Substitutions in a nanobody modelled against a helix-turn-helix protein

The nanobody covered a largely polar surface, made up of a helix and the adjoining turn, on a helix-turn-helix domain-containing protein from Alphaproteobacteria. All structures and binding outcomes here were computational predictions, not experimental measurements.

Target sequence: MIEEIRIAGSRSPTRIDQMVGEKIRELRTAQNFTLSELGQELGISHQQLQKYETGTNRLSAGMLASVARVLRVPISELFQDAEAGTPDKRDPVTEARARCHTLVDRTNSVGKLETMAKVLRALSTD

Starting nanobody: EVQLVESGGGVVQPGGSLRLSCVASRIDVRLIAIAWYRQTPGNQRDWLATINTKGRLYYADSVKGRFTVSRDNAKNTVYLQMNSLRPEDTALYYCRDLDYDYWGQGTLVTVSS

Modelled complex:
Amino acid sequence: MIEEIRIAGSRSPTRIDQMVGEKIRELRTAQNFTLSELGQELGISHQQLQKYETGTNRLSAGMLASVARVLRVPISELFQDAEAGTPDKRDPVTEARARCHTLVDRTNSVGKLETMAKVLRALSTD
Amino acid sequence: EVQLVESGGGVVQPGGSLRLSCVASRIDVRLIAIAWYRQTPGNQRDWLATINTKGRLYYADSVKGRFTVSRDNAKNTVYLQMNSLRPEDTALYYCRDLDYDYWGQGTLVTVSS
């Protein structure tokens, strides 16, 4: 059993909801989907999709997964700020860490991942 | 209700250039994604290029390097600059609103030798 302390007031769209919606619109138009066409693929009306894209309504986790699948992107890409694609003042450590994560995330072979783990373990040993 | 009107089509010789216009009304052109398509008789409309609301540009491989999309916010207009035109570019050209799925009526481009 879980003692529940509810935080009231989470019904309004957050800035993250707006950022996700804007990213969905960017990806949809880059792939030449109209609202009606993507809505049909998602099983929702174009009006509901528009509300998601403007951040008027929040997307459920299930809807986020469906969007990522239809648009053929990793679900994490939906949380990337479209305007944050200009990383000119980034901390070098943060940049390097992101590159490492990308390499691991794109690897789909157990054998390769195990080898990566051995190399990373060797490098991180003092 | 979004309305789109294309213009600028005409007859041009191979190697020539034309600039097509897509004038939007009843919405700010910055708030919608506009795509250009073309259609030859008996065929489906082929996608050519898109400008999204952030001004990012996307091109089909068949026209990349020859066609350029731009937007003039003051005139509420999206342009398709077509260079190095070939006879196979002869078609009815359309702009399309990817948010509300409106089409213009089209403007005819003829490239004749």

Residues were numbered sequentially along each chain, without an antibody numbering scheme. Each round made substitutions in the best nanobody so far, called the parent, and was compared with it.

Round 1 combined L31I in CDR1 with R96Y in CDR3. L31 had formed a backbone hydrogen bond with target R25, and R96 a salt bridge with target E37. The variant was disfavored by the calculation and had no reliable pose. Tyrosine lacks the charge for that bridge, and the branching of isoleucine may have disturbed the loop.

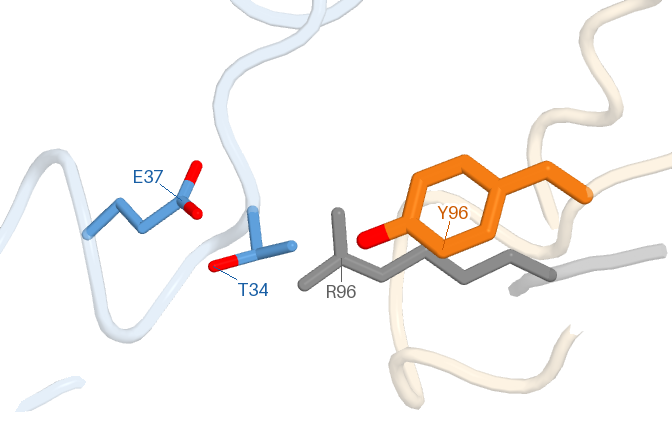
R96Y near target T34 and E37, with the old side chain gray, the new one orange and target residues blue. Dashes in these pictures mark polar contacts in a single prediction; a bond that most other predictions lack is treated as absent in the text.

Round 2 made L31F, T50L and Y58F, the last two in CDR2, along with D101A in CDR3. In that order, the old residues had hydrogen-bonded to target R25 and N32 and rested against target A30 and T34. Predicted affinity was lower, and the binder could not be placed with confidence. The cause could not be traced to any one change.

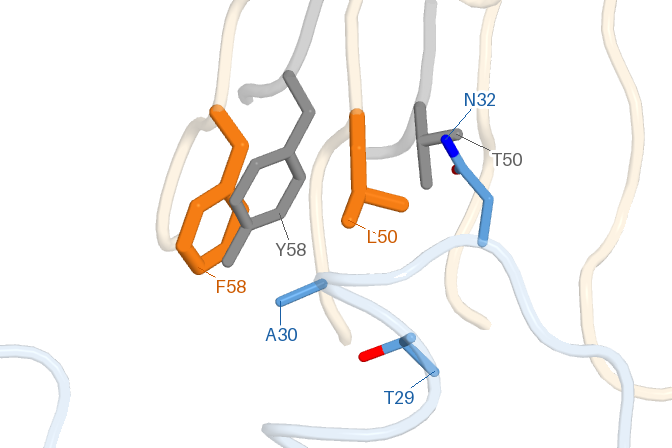
T50L and Y58F beside target T29, A30 and N32.

Round 3 paired A33N in CDR1 with K54H in CDR2. A33 had packed against target T29, while K54 had formed salt bridges with target E22 and E83. The pair ranked lower, with the binding geometry left uncertain. Asparagine may have crowded a close contact, and a mostly neutral histidine is a poor replacement for lysine beside acidic residues.

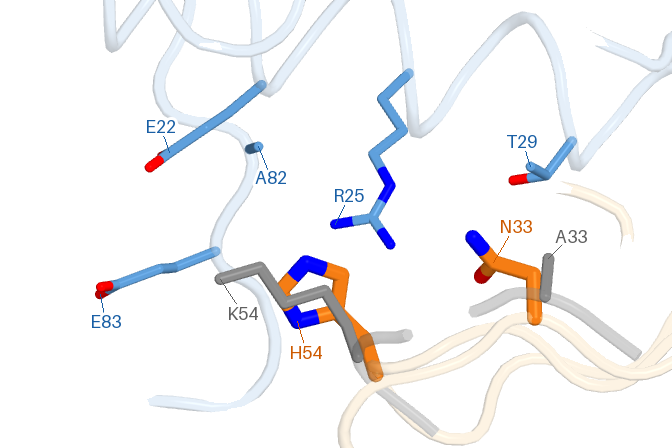
K54H and A33N with target E22, R25, T29 and E83.

In round 4, R96S and D101T replaced the CDR3 residues that had paired with target E37 and leaned on target T34. They were predicted to weaken binding, and no dependable complex emerged. Serine is too short and uncharged to reproduce the arginine's salt bridge, which may have mattered in this parent.

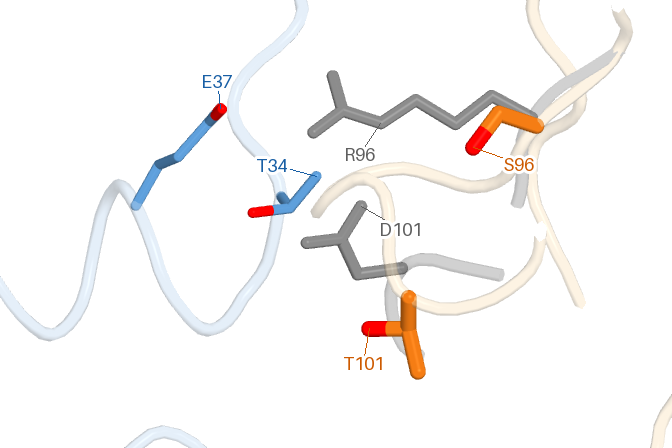
R96S and D101T overlaid on the parent's pose, near target T34 and E37.

Round 5 introduced N52E in CDR2 and D99Y in CDR3. N52 had only grazed target E26 and T29, whereas D99 had bridged to target R25 and R28, despite lying near the like charge of target E53. The calculation disfavored the variant and did not settle on a pose. Removing the acid between the arginines was a plausible cause, as was adding one near target E26.

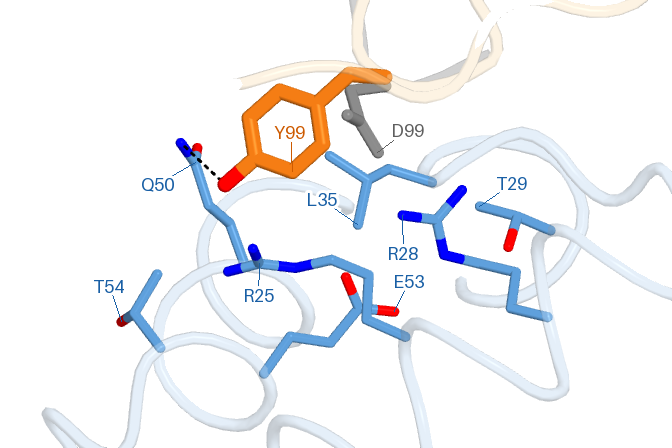
D99Y among target R25, R28, Q50 and E53.

Round 6 tested L98Y and Y100P in CDR3. L98 had packed against target T29 and N32, with backbone hydrogen bonds to target R28 and L35, and Y100 had hydrogen-bonded to target Q50. The variant ranked lower and lacked a trustworthy pose. Proline restricts the backbone and, together with a bulkier residue at 98, may have distorted the loop.

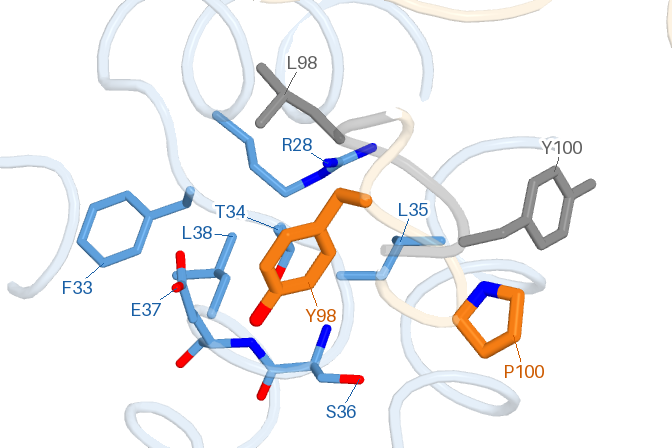
L98Y and Y100P overlaid on the parent's pose, near target R28, T34 and L35.

Round 7 made D99P and Y100F, replacing the partner of target R25 and R28 and the hydroxyl that had reached target Q50. Predicted affinity fell, and the placement was again unreliable. Neither new side chain could make the polar interactions of the old one, which probably contributed.

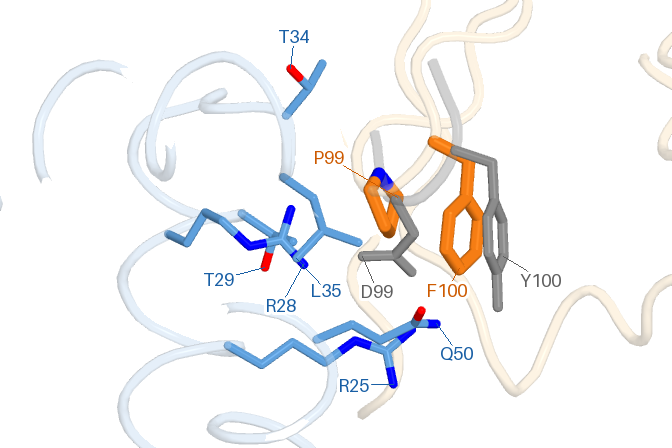
D99P and Y100F overlaid on the parent's pose, near target R25, R28 and Q50.

Round 8 changed a run of CDR3 through L98F, D99S, Y100K and D101H. This segment had contacted target R25, R28, T29, N32, T34, L35 and Q50. The set was disfavored by the calculation, with no credible pose. Losing both aspartates and gaining a lysine made the loop more positive, which likely suited the target's arginines poorly.

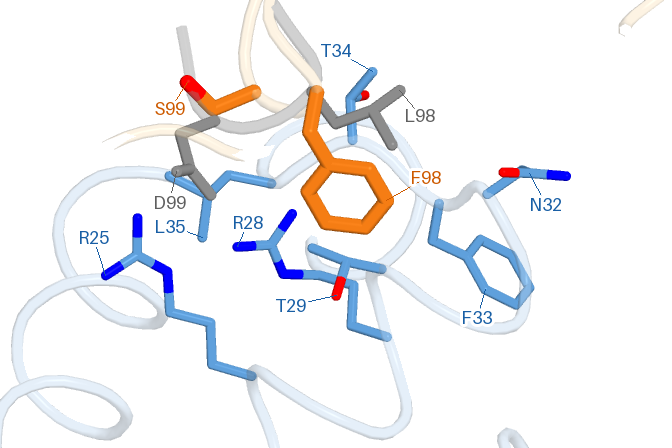
L98F and D99S overlaid on the parent's pose, near target R25, R28, T29 and N32.

Round 9 combined T53W in CDR2 with Y100N. Binder T53 had scarcely reached target R25, and Y100 had held its hydrogen bond to target Q50. Predicted affinity was much higher, and the variant became the parent. W53 lay against target R25, E26 and T29, while N100 made no steady contact. A broad indole ring can cover the nonpolar stems of charged side chains, so this packing was the likelier source of the gain, although it was not tested alone.

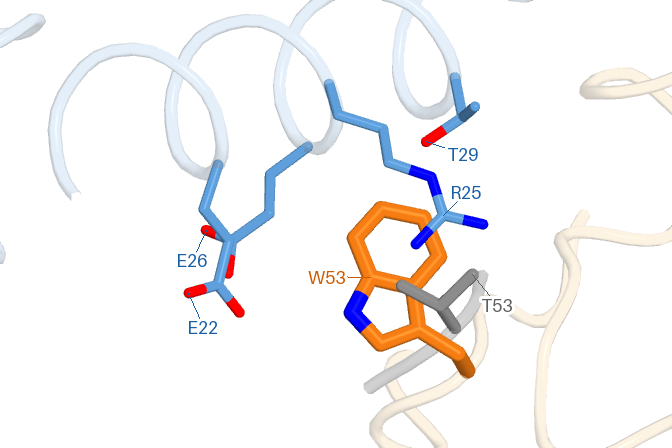
T53W with target E22, R25, E26 and T29.

Round 10 made L98V and D101T. L98 had packed against target T29 and N32 and formed a backbone hydrogen bond with target R28, and D101 had touched target T34. The variant ranked lower. V98 kept the packing without the hydrogen bond, and T101 had no stable partner. Target N32 traded its hydrogen bonds with binder W47 and T50 for one with binder Y37. Binder K54 gained a salt bridge to target D81, while R96 lost its bridge to target E37. The losses apparently outweighed the gains in this setting.

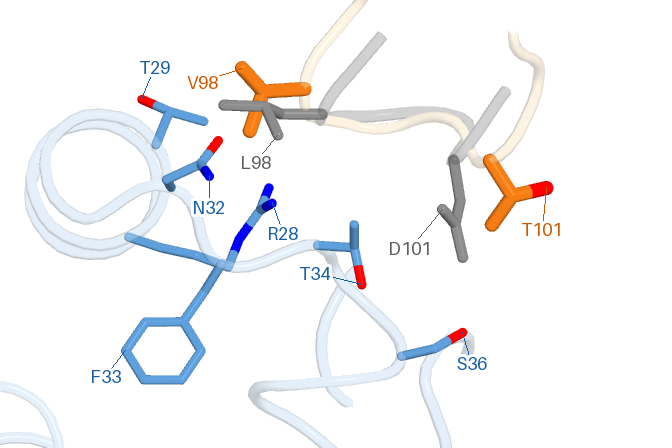
L98V and D101T near target R28, T29, N32 and T34.

Round 11 paired D28P in CDR1 with W53S. Binder D28 had made no steady contact, whereas W53 had covered target R25, E26 and T29. The pair was predicted to weaken binding greatly. P28 also stayed clear of the target, S53 hydrogen-bonded to target R25, and binder R56 gained a bond to the backbone of target A82. These polar contacts seemed a poor exchange for the ring's packing, though proline could also have altered CDR1.

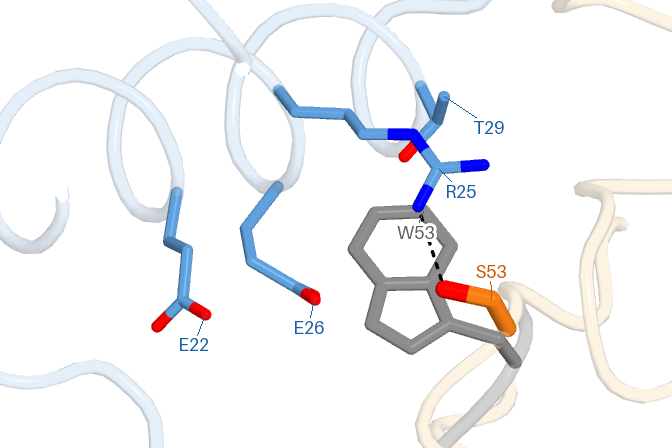
W53S with target E22, R25, E26 and T29.

In round 12, W53P and R96H replaced the same tryptophan and the arginine that had packed against target T34 and paired with target E37. The variant ranked far lower. P53 only brushed target R25, and H96 only brushed target T34. The result again suggested a need for a large side chain at 53, although the lost salt bridge may have contributed.

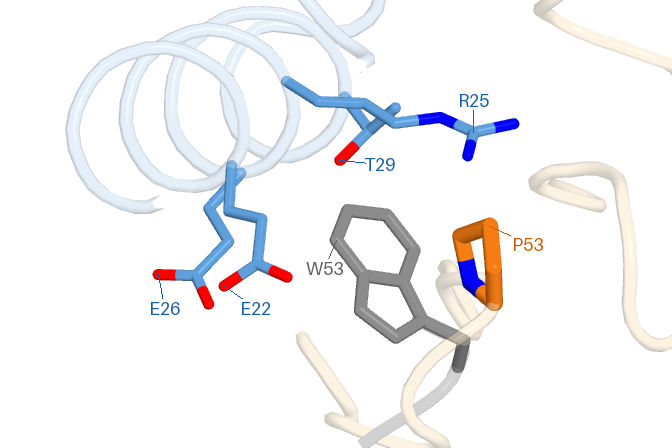
W53P with target E22, R25, E26 and T29.

Round 13 combined I32V in CDR1 with L98V, N100Y and D101T. Binder I32 had lightly touched target R25, and N100 had lacked a steady partner. L98 had contacted target R28, T29 and N32, and D101 target T34. The calculation favored the set, and all four were carried forward. V32 remained marginal, V98 packed against target T29 and N32, and T101 against target T34. The restored Y100 packed against target L35, as did D99, which also gained a backbone-to-backbone hydrogen bond with it.

Elsewhere, binder Y37 replaced T50 in bonding to target N32, W53 left target T29, and R96 lost its bridge to target E37. Because L98V and D101T had ranked lower by themselves in round 10, the difference lay with I32V, N100Y or both. The closer fit around target L35 pointed toward the tyrosine.

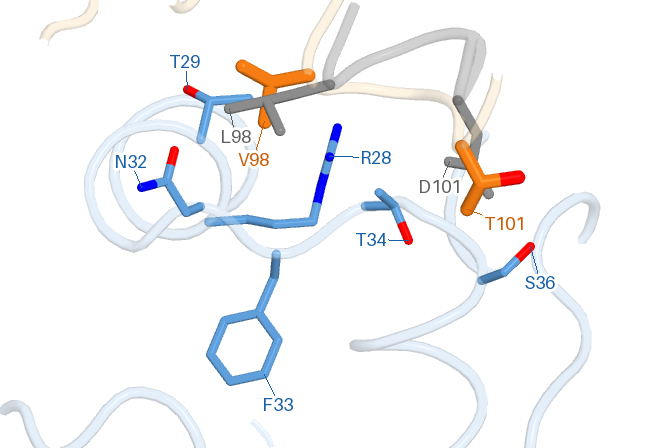
L98V and D101T beside target R28, T29, N32 and T34.

Round 14 made V98S and D99G. V98 had packed against target T29 and N32, and D99 had engaged target R25, R28 and L35. Predicted affinity dropped sharply, and no reliable pose remained. The smaller residues offered little packing and no charge, and glycine may also have loosened the loop.

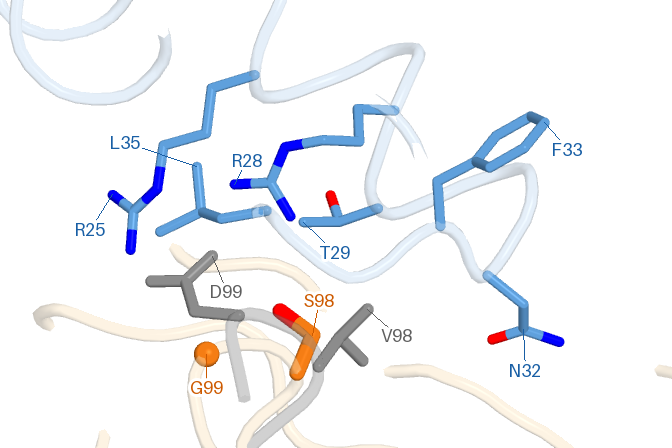
V98S and D99G overlaid on the parent's pose, near target R25, R28, T29 and N32.

Round 15 introduced Y58Q, V98Y, D99E and T101V. Y58 had rested on target A30, V98 on target T29 and N32, and T101 on target T34, while D99 had held target R25, R28 and L35. The set was strongly disfavored by the calculation. Q58 kept its contact, and Y98 added hydrogen bonds to target R28, N32 and L35. E99 retained the salt bridges, but both it and Y100 lost their packing on target L35, and V101 left target T34. The longer acid and larger neighbor may have displaced the loop, but with contacts also gained by binder W53 and R96, the size of the drop was not well explained.

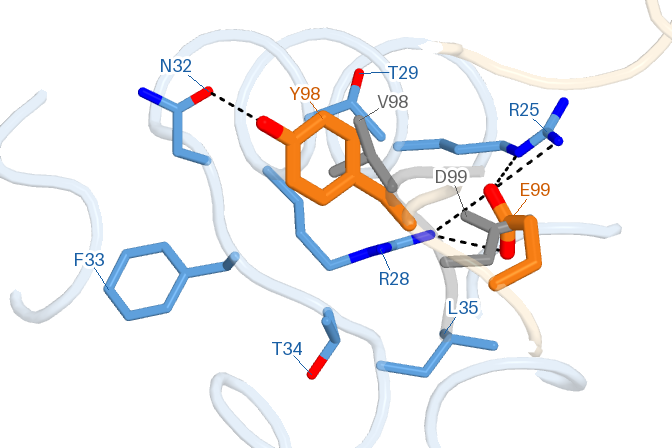
V98Y and D99E near target R25, R28, N32 and L35.

Round 16 paired T50L with Y58I. In this parent T50 had only slight contact with target T29, and Y58 lay against target A30. The pair was predicted to strengthen binding and was kept. L50 packed against target T29 and I58 against target A30, while binder R96 gained a hydrogen bond to target N32 and K54 lost its bridge to target E22. Aliphatic side chains plausibly suited the methyl groups of this threonine and alanine. T50L had also appeared in the disfavored round 2, but with different companions and while T50 still bonded to target N32.

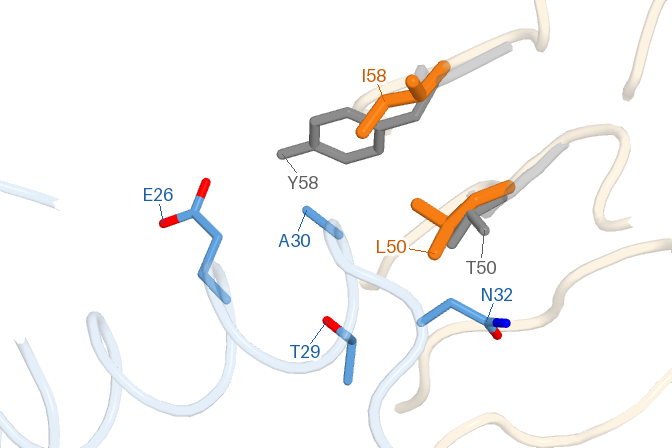
Y58I and T50L with target E26, T29, A30 and N32.

Round 17 made V98R and D99R, replacing the valine against target T29 and N32 and the aspartate that had held target R25, R28 and L35. The variant ranked far lower and could not be positioned reliably. Placing positive charges opposite the target's arginines probably turned attraction into repulsion.

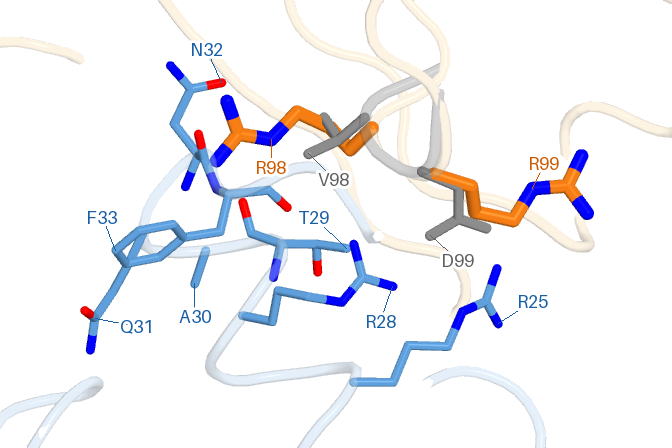
D99R and V98R overlaid on the parent's pose, near target R25, R28, T29 and N32.

The best design overall came from round 16. It differed from the start by I32V, T50L, T53W, Y58I, L98V and D101T, ranked far higher, and had a confidently predicted interface.

Final nanobody: EVQLVESGGGVVQPGGSLRLSCVASRIDVRLVAIAWYRQTPGNQRDWLALINWKGRLIYADSVKGRFTVSRDNAKNTVYLQMNSLRPEDTALYYCRDVDYTYWGQGTLVTVSS

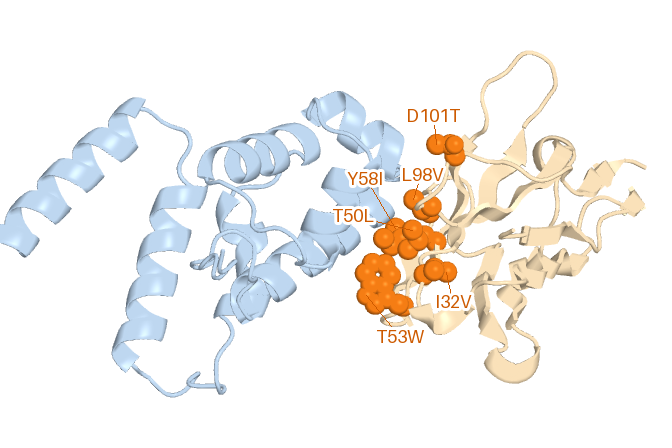
The final complex, with the target pale blue, the binder pale orange and side chains that differ from the start as orange spheres.

For this target, the predictions favored a large aromatic residue at binder position 53, lying over target E22, R25 and E26, and an aspartate at 99, pairing with target R25 and R28 and meeting target L35. They favored nonpolar side chains around target T29 and A30, supplied by binder A33, L50, I58 and V98. In the final model, binder K54 and R56 answered the acidic target E26, with K54 also reaching target D81, while binder Y37, W47 and R96 surrounded target N32. Valine at 98 and threonine at 101, the latter against target T34, were favored only in company with V32 and Y100.

The predictions argued against shrinking W53, replacing D99 even with glutamate, and placing aromatic, polar or positive residues at 98. Each of these changes was made alongside others, so the preferences remained inferences about this modelled interface.